# Notes on a nanobody against a bacterial copper chaperone

The target is a copper metallochaperone from *Orrella dioscoreae*, a bacterial analog of Cox17. The site consists mostly of strands and their neighbouring loops.

Target sequence: MILRSIAAGLLGLALSTSALAADIAIDAPWVRASAPGQKNGAGYLAVTNTGQAPDRLLGISSAAAGRVELHTVVNEKGVASMRPVEAVDLAPGATVTMSPGGYHIMFLKLAEPFKQGATVAATLRFECAGEVPVNFEVKPATYTGTPAGNDAGKDAGHAGHGAHKH

Starting nanobody: EVQLVESGGGLVQPGGSLTLSCAASGFTFDYFDMAWYRQAPGKKRELVAYILSDGDTEYMKSVKGRFTISRDNAKNSVYLQMNSLRAEDTAVYYCAAEILIDARLYWGQGTLVTVSS

Predicted complex (target, then binder):
């Protein structure tokens, strides 16, 4: 009768340091609330490569849409055109800010309209950092992005101006 | 600048027909979803018909079979052919564009359709 001693010392190996492999910071993820019958949505965020090596945003997925694509806008003689992009390059330390009129995320064939006050879960896929979860805030249908809103553009005055800057 | 200009509204008898037109400018028309909405007096604005950039269409239930949305990309225009008109179709009709750059609807000024004997 044979009995094989099996060494089973593996559990300690799978330390989940992997869960924190992302050198990516996401800021201000938002989408606009959908109108009745609207079939698509657009999402925006700022992404920063906080690591020391180049990275690329390759794509995004979400259960909220049948397909999610990266797009950019080009202007040719005053006419805006959208173009799909395969990737967004992120040099070390770089921030790419998505905005109306620039890079954006298209949620095509929405499973349901985006409702103000909800969130939309998605996963960004990076070449080096891997998958990064994000939750988009659903903003009012009229939202256009953050106008810093201060004429207070006298931000020159952030240091000594209106009382609101602190 | 996005501009949408509707035309073709008017007074028509029940059972009659009208064609609404919307001329669009300020964006590449082929990349945007277009729609017609309507608002009757005292009612909320409602979707009538939707046409995707790839040409797929959807209609509200009460207009299926009577209305046809279409687009002519060479003329930067979207149309609503309305047949078998009824009194309940009386409304201001608005052209709308879902401009995918910012995923919101832009509206024209509207054109009034009155169905009355």
């Amino acid at each position: 009768m044979i009995l094989r001693s099996i060494a089973a010392g593996l559990l300690g190996l799978a330390l989940s340091t992997s869960a924190l492999a992302a050198d990516i910071a996401i800021d201000a993820p938002w989408v606009r609330a959908s109108a009745p019958g609207q079939k698509n949505g657009a999402g925006y965020l700022a992404v920063t490569n906080t690591g020391q090596a180049p990275d690329r945003l390759l794509g995004i997925s979400s259960a909220a849409a049948g397909r999610v694509e990266l797009h950019t806008v080009v202007n040719e003689k005053g006419v805006a055109s959208m173009r799909p992009v395969e990737a967004v390059d992120l040099a070390p330390g770089a921030t790419v800010t998505m905005s109306p009129g620039g890079y954006h995320i298209m949620f095509l064939k929405l499973a349901e309209p985006f409702k103000q006050g909800a969130t939309v879960a998605a996963t960004l896929r990076f070449e080096c950092a891997g998958e990064v979860p994000v939750n988009f805030e659903v903003k009012p249908a009229t939202y256009t992005g953050t106008p810093a809103g201060n004429d207070a553009g006298k931000d020159a005055g952030h240091a000594g101006h209106g009382a609101h800057k602190h | 600048e996005v501009q949408l200009v509707e035309s073709g509204g008017g007074l028509v008898q029940p059972g009659g027909s009208l064609t609404l037109s919307c001329a669009a400018s300020g964006f590449t028309f082929d990349y945007f979803d277009m729609a017609w909405y309507r608002q009757a007096p005292g009612k909320k604005r409602e979707l009538v018909a939707y046409i995707l950039s790839d040409g797929d269409t959807e209609y509200m239930k009460s207009v299926k079979g009577r209305f046809t949305i279409s687009r002519d990309n060479a003329k930067n225009s979207v149309y609503l052919q309305m047949n078998s008109l009824r009194a309940e179709d009386t409304a201001v009709y608005y052209c709308a564009a879902e401009i995918l750059i910012d995923a919101r609807l832009y509206w024209g000024q509207g054109t009034l359709v009155t169905v009355s004997s």

Numbering is sequential along each chain and follows no antibody scheme. All structures and binding effects here come from prediction, not laboratory measurement. Each step replaces binder residues in the working design, the best so far.

## CDR2 and the base of CDR3

Step 1 makes p.Leu52Glu + p.Glu98Asp, in CDR2 and CDR3. The starting design has no reliable placement on the target, so its contacts are unknown. Introduce this pair and predicted binding improves. Glu52 forms a salt bridge with target Lys109, while Asp98 hydrogen-bonds to target Gln38 and Asn40. Either could help anchor the binder, and both carry forward.

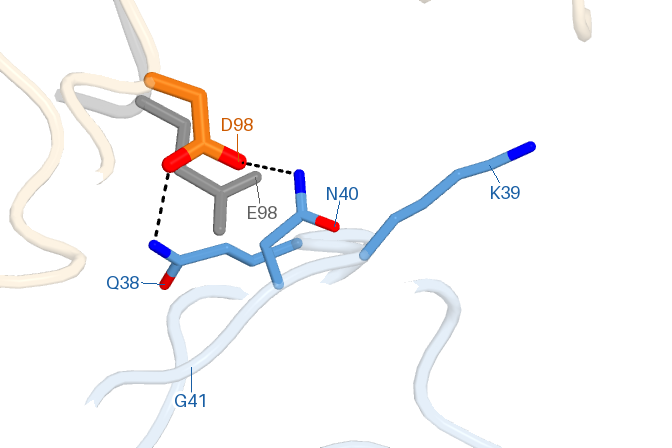
Close-up of p.Glu98Asp, with the old side chain gray, the new one orange, and target Gln38, Lys39 and Asn40 blue. Dashes in these pictures mark polar contacts in a single prediction; the text goes by what most predictions agree on, which may be fewer bonds.

Step 2 is p.Tyr50Arg + p.Asp102Lys. In CDR2, Tyr50 rests against target Lys39; in CDR3, Asp102 makes a backbone hydrogen bond to target Arg32. Compared with the working design, the pair is predicted to reduce affinity sharply. No dependable complex emerges, plausibly because both new positive charges face positive target residues.

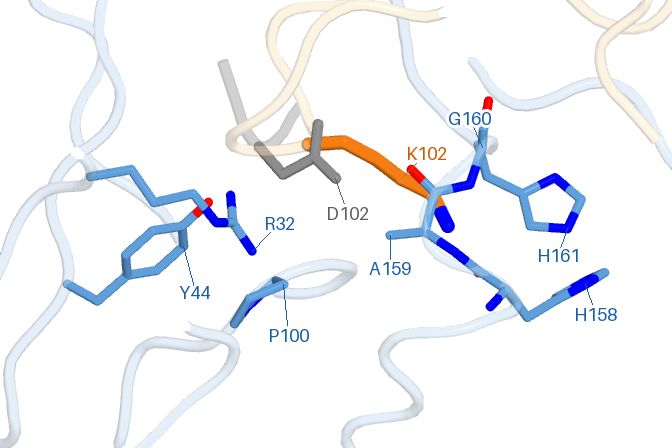
The p.Asp102Lys replacement, overlaid on the earlier pose, near target Arg32 and Tyr44.

## Along CDR3

Step 3 tries p.Ile101Ala + p.Ala103Leu. Ile101 touches target Val73 and Met82, with a backbone hydrogen bond to target Tyr44; Ala103 touches target Ala42. This variant is expected to bind more loosely. Its placement is uncertain, so the cause could be lost packing at 101, crowding at 103, or both.

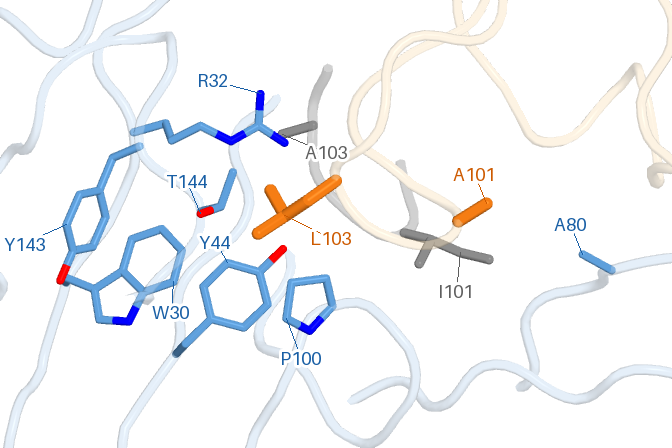
The p.Ile101Ala + p.Ala103Leu pair with target Trp30, Arg32 and Tyr44.

Step 4, p.Leu100Thr + p.Asp102Ala, changes the leucine lying against target Asn40 and Met106 and the aspartate beside target Arg32. Per the model, binding moves downward. New contacts cannot be assigned, but losing hydrophobic surface or negative charge may be responsible.

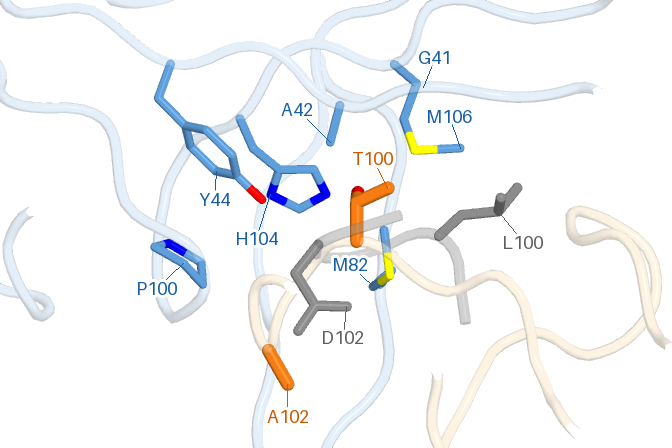
The p.Leu100Thr + p.Asp102Ala pair with target Tyr44, Met82 and Met106.

Step 5, p.Asp102Tyr + p.Ala103Tyr, puts rings at the positions contacting target Arg32 and Ala42. Once it is made, the modelled grip is looser than the working design's. The binder finds no clear seat, perhaps because this stretch cannot accommodate the bulk.

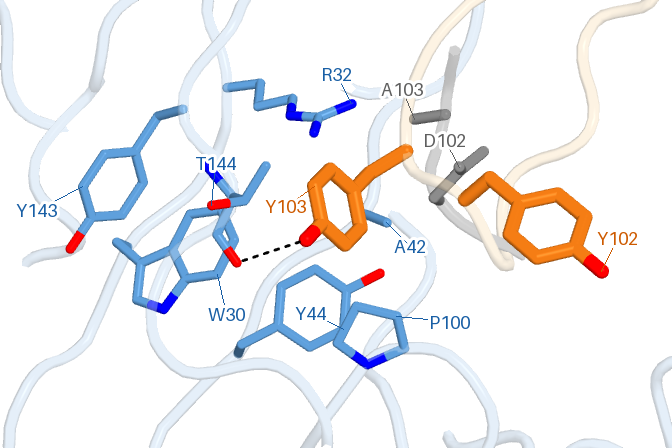
The p.Asp102Tyr + p.Ala103Tyr pair with target Arg32, Ala42 and Tyr44.

Step 6 makes p.Asp102Phe alone, at the backbone contact with target Arg32. In the computed complex, this is an affinity-reducing change. The geometry is again unresolved, but position 102 now accounts for the loss by itself. Aspartate may suit the nearby positive charge in a way phenylalanine cannot. The working design remains that of step 1.

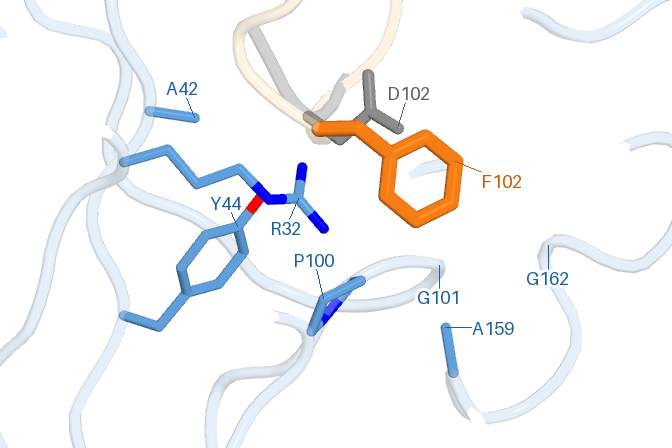
The p.Asp102Phe replacement with target Arg32, Ala42 and Tyr44.

## CDR1

Step 7 is p.Thr28Trp + p.Tyr31His. Thr28 only grazes target Val79, Ala80 and Ser81, and Tyr31 has no consistent partner. Introduce the pair and predicted binding stays about level. Trp28 leans on target Ser81 while His31 remains unengaged, suggesting that extra bulk here adds little. Neither is kept.

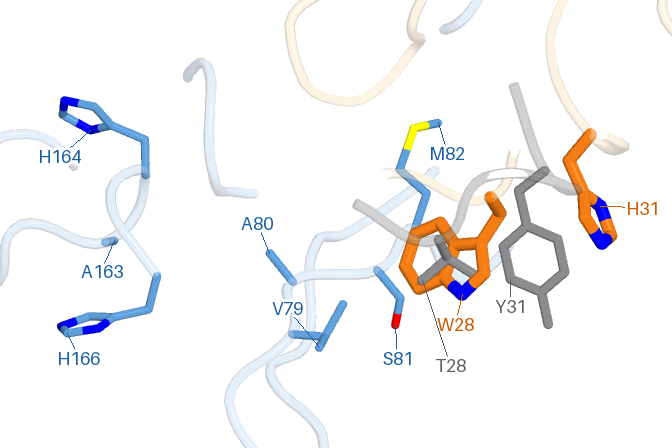
The p.Thr28Trp + p.Tyr31His pair with target Val79, Ala80, Ser81 and Met82.

## Around target Arg32 to Ala42

Step 8 tries p.Tyr50Asp + p.Leu105Asn. Tyr50 lies against target Lys39, and Leu105, in CDR3, against target Ala35 and Gln38. This binder is predicted to hold the target far more loosely. It has no trustworthy placement. Aspartate could in principle pair with the lysine, but both short polar side chains probably sacrifice packing surface.

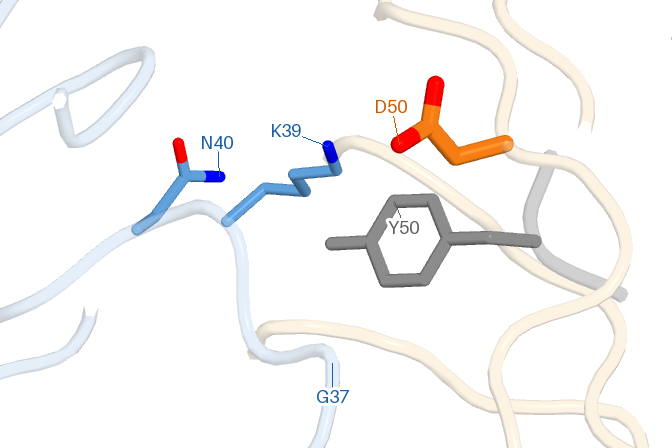
The p.Tyr50Asp replacement with target Gly37, Lys39 and Asn40.

Step 9, p.Glu52Tyr + p.Ala103Gly, changes the salt-bridge partner of target Lys109 and the residue touching target Ala42. Per the model, binding moves upward. Tyr52 lies against target Lys39 and Lys109, Gly103 makes a backbone hydrogen bond to target Gln38, and binder Thr28 settles against target Ser81. Glycine may let the loop approach more closely, consistent with the losses involving leucine and tyrosine there, though its share is not isolated. Both carry forward.

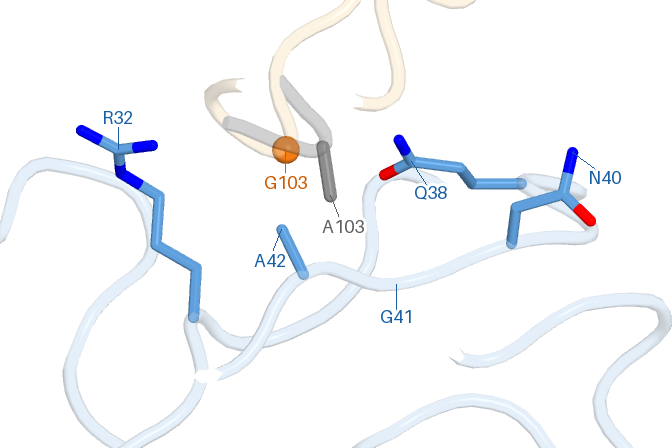
The p.Ala103Gly replacement with target Arg32, Gln38 and Ala42.

Step 10 is p.Asp33Leu + p.Arg104Asp. Asp33, in CDR1, hydrogen-bonds to target Asn40, and Arg104, in CDR3, rests against target Arg32. With both replaced, the expected grip is much looser. No reliable arrangement remains to inspect. Leucine's side chain cannot hydrogen-bond, and aspartate may be too short to reproduce arginine's packing despite its complementary charge.

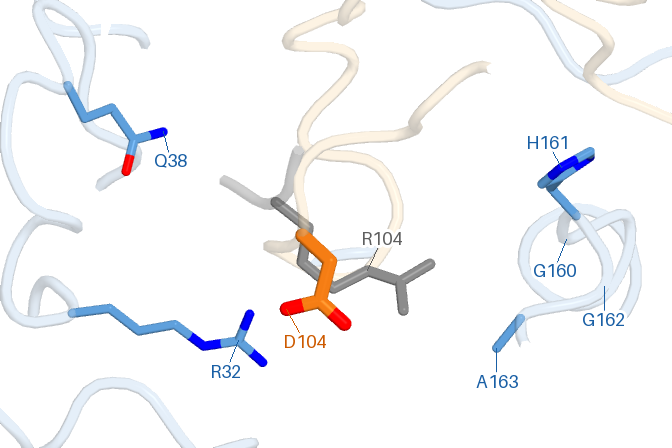
The p.Arg104Asp replacement with target Arg32 and Gln38.

## CDR3 and the target methionines

Step 11 makes p.Leu100Pro, where leucine now touches target Asn40, Met82 and Met106. For the modelled complex, this is an affinity-enhancing change. Proline keeps the same partners, so contacts do not explain the gain; its ring may hold the loop in a suitable shape. It joins the working design.

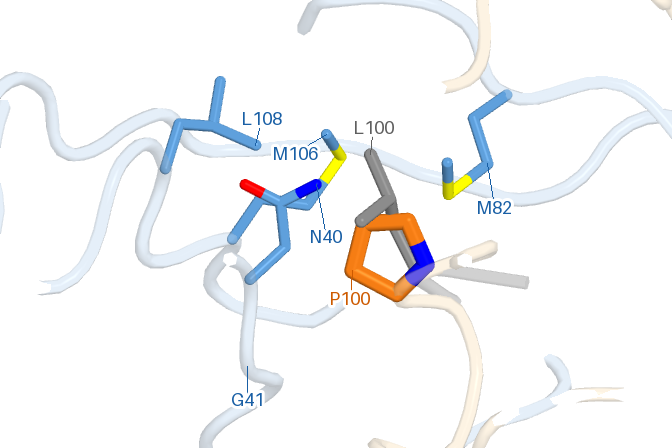
The p.Leu100Pro replacement with target Asn40, Met82 and Met106.

Step 12 tries p.Ile99Asn + p.Ile101Ala. Ile99 has no persistent contact, while Ile101 still meets target Tyr44, Val73 and Met82. Introduce these and computed binding improves. Asn99 just brushes target Met82. Ala101 retains the backbone bond to target Tyr44 and sits against target Met82 and His104. A large side chain thus seems unnecessary at 101, which casts suspicion on Leu103 in step 3, although the surrounding loop has since changed. Both replacements are kept.

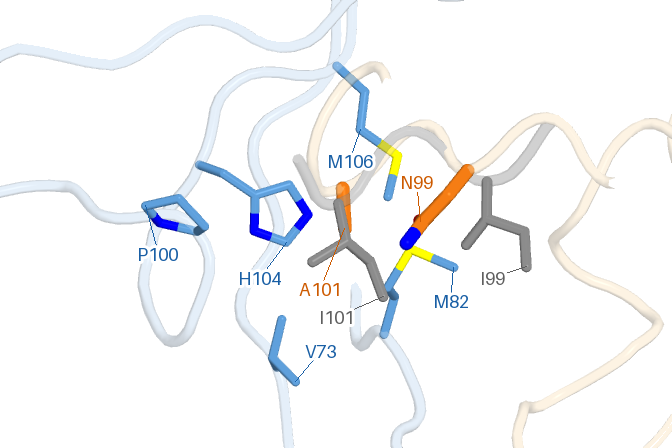
The p.Ile99Asn + p.Ile101Ala pair with target Val73, Met82 and His104.

## Polar contacts around target Lys39 and Asn40

Step 13, p.Asp33Ala + p.Asp102Met, replaces the hydrogen-bond partners of target Asn40 and Arg32. This variant is predicted to bind much more loosely. Ala33 scarcely reaches target Asn40, while Met102 keeps the backbone bond and touches the target's Pro100. Binder Tyr50 gains a hydrogen bond to target Asn40, but binder Asp98 loses its packing there and its bond to the target Lys39 backbone. Binder Arg104 also comes away from target Arg32. Removing the two carboxylates appears to unsettle a wider network.

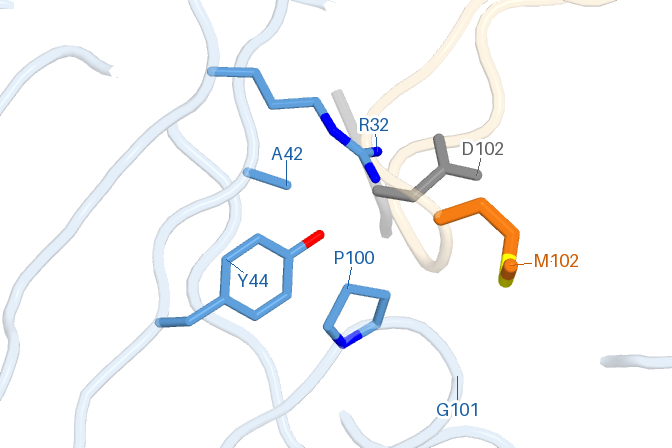
The p.Asp102Met replacement with target Arg32, Tyr44 and Pro100.

Step 14 is p.Glu58Tyr + p.Asp98Lys. Glu58, in CDR2, forms a salt bridge with target Lys39; Asp98 hydrogen-bonds to target Gln38 and the backbone of target Lys39 and Asn40. Per the model, binding moves steeply downward. The binder cannot be placed with confidence. Tyrosine cannot keep the salt bridge, and a long, positive lysine probably fits poorly against this lysine-bearing loop.

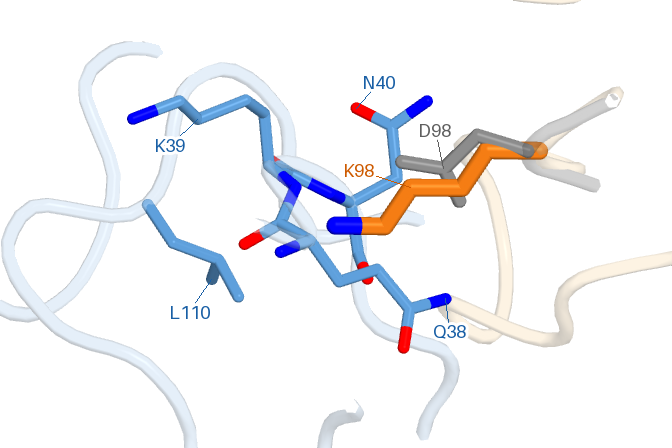
The p.Asp98Lys replacement, overlaid on the earlier pose, near target Gln38, Lys39 and Asn40.

Step 15 makes p.Tyr52Glu + p.Asp98Ser on the design from step 12. Tyr52 rests on target Lys39 and Lys109, and Asp98 bonds to target Gln38 through Asn40. Once both are replaced, the binder is expected to grip more tightly. Glu52 restores the salt bridge to target Lys109 while still touching Lys39, and Ser98 hydrogen-bonds to target Gln38 and Asn40. Binder Asp33 gains packing against target Asn40, and binder Tyr50 against target Gly37 and Gln38. Binder Tyr31 loses a bond to the target Met82 backbone, and binder Leu47 leaves target Gly37. The smaller serine may allow a closer fit, but the two effects cannot be separated. Both are kept.

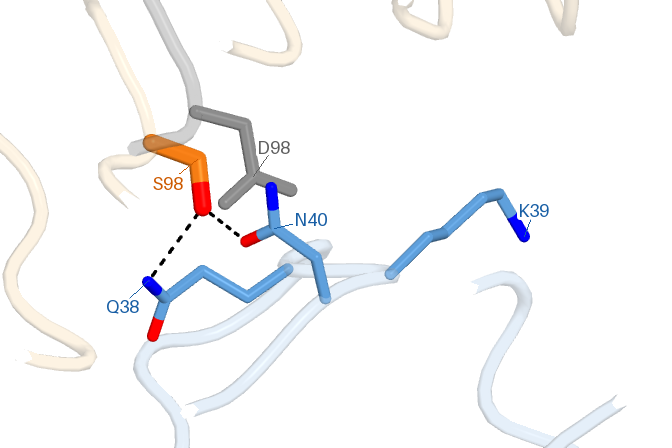
The p.Asp98Ser replacement with target Gln38, Lys39 and Asn40.

## The whole interface

The best design comes from step 15 and is predicted to bind far better than the start. It carries p.Leu52Glu + p.Glu98Ser + p.Ile99Asn + p.Leu100Pro + p.Ile101Ala + p.Ala103Gly.

Final nanobody: EVQLVESGGGLVQPGGSLTLSCAASGFTFDYFDMAWYRQAPGKKRELVAYIESDGDTEYMKSVKGRFTISRDNAKNSVYLQMNSLRAEDTAVYYCAASNPADGRLYWGQGTLVTVSS

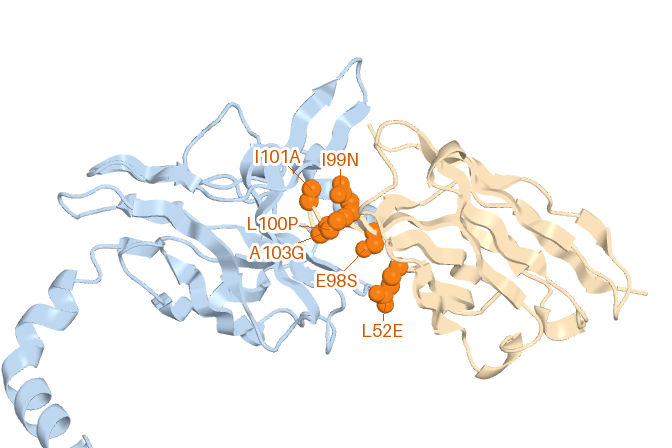
The final complex, with the target pale blue, the binder pale orange, and side chains differing from the start as orange spheres.

The predictions favor a CDR3 with compact side chains: a small hydrogen-bonding residue at 98 for target Gln38 and Asn40, proline at 100 against the target methionines, alanine at 101, aspartate at 102 and glycine at 103. Only the preferences at 100 and 102 rest on single replacements.

They also favor an acidic CDR2, with binder Glu52, Asp54 and Asp56 pairing with target Lys109 and binder Glu58 with target Lys39, though tyrosine is also accommodated at 52. Binder Asp33 is best retained for its hydrogen bond, and Tyr50, Arg104 and Leu105 for packing. The modelled losses argue against positive charge at binder positions 50, 98 and 102, bulk at 103, and removing the acids at 33, 58 and 102.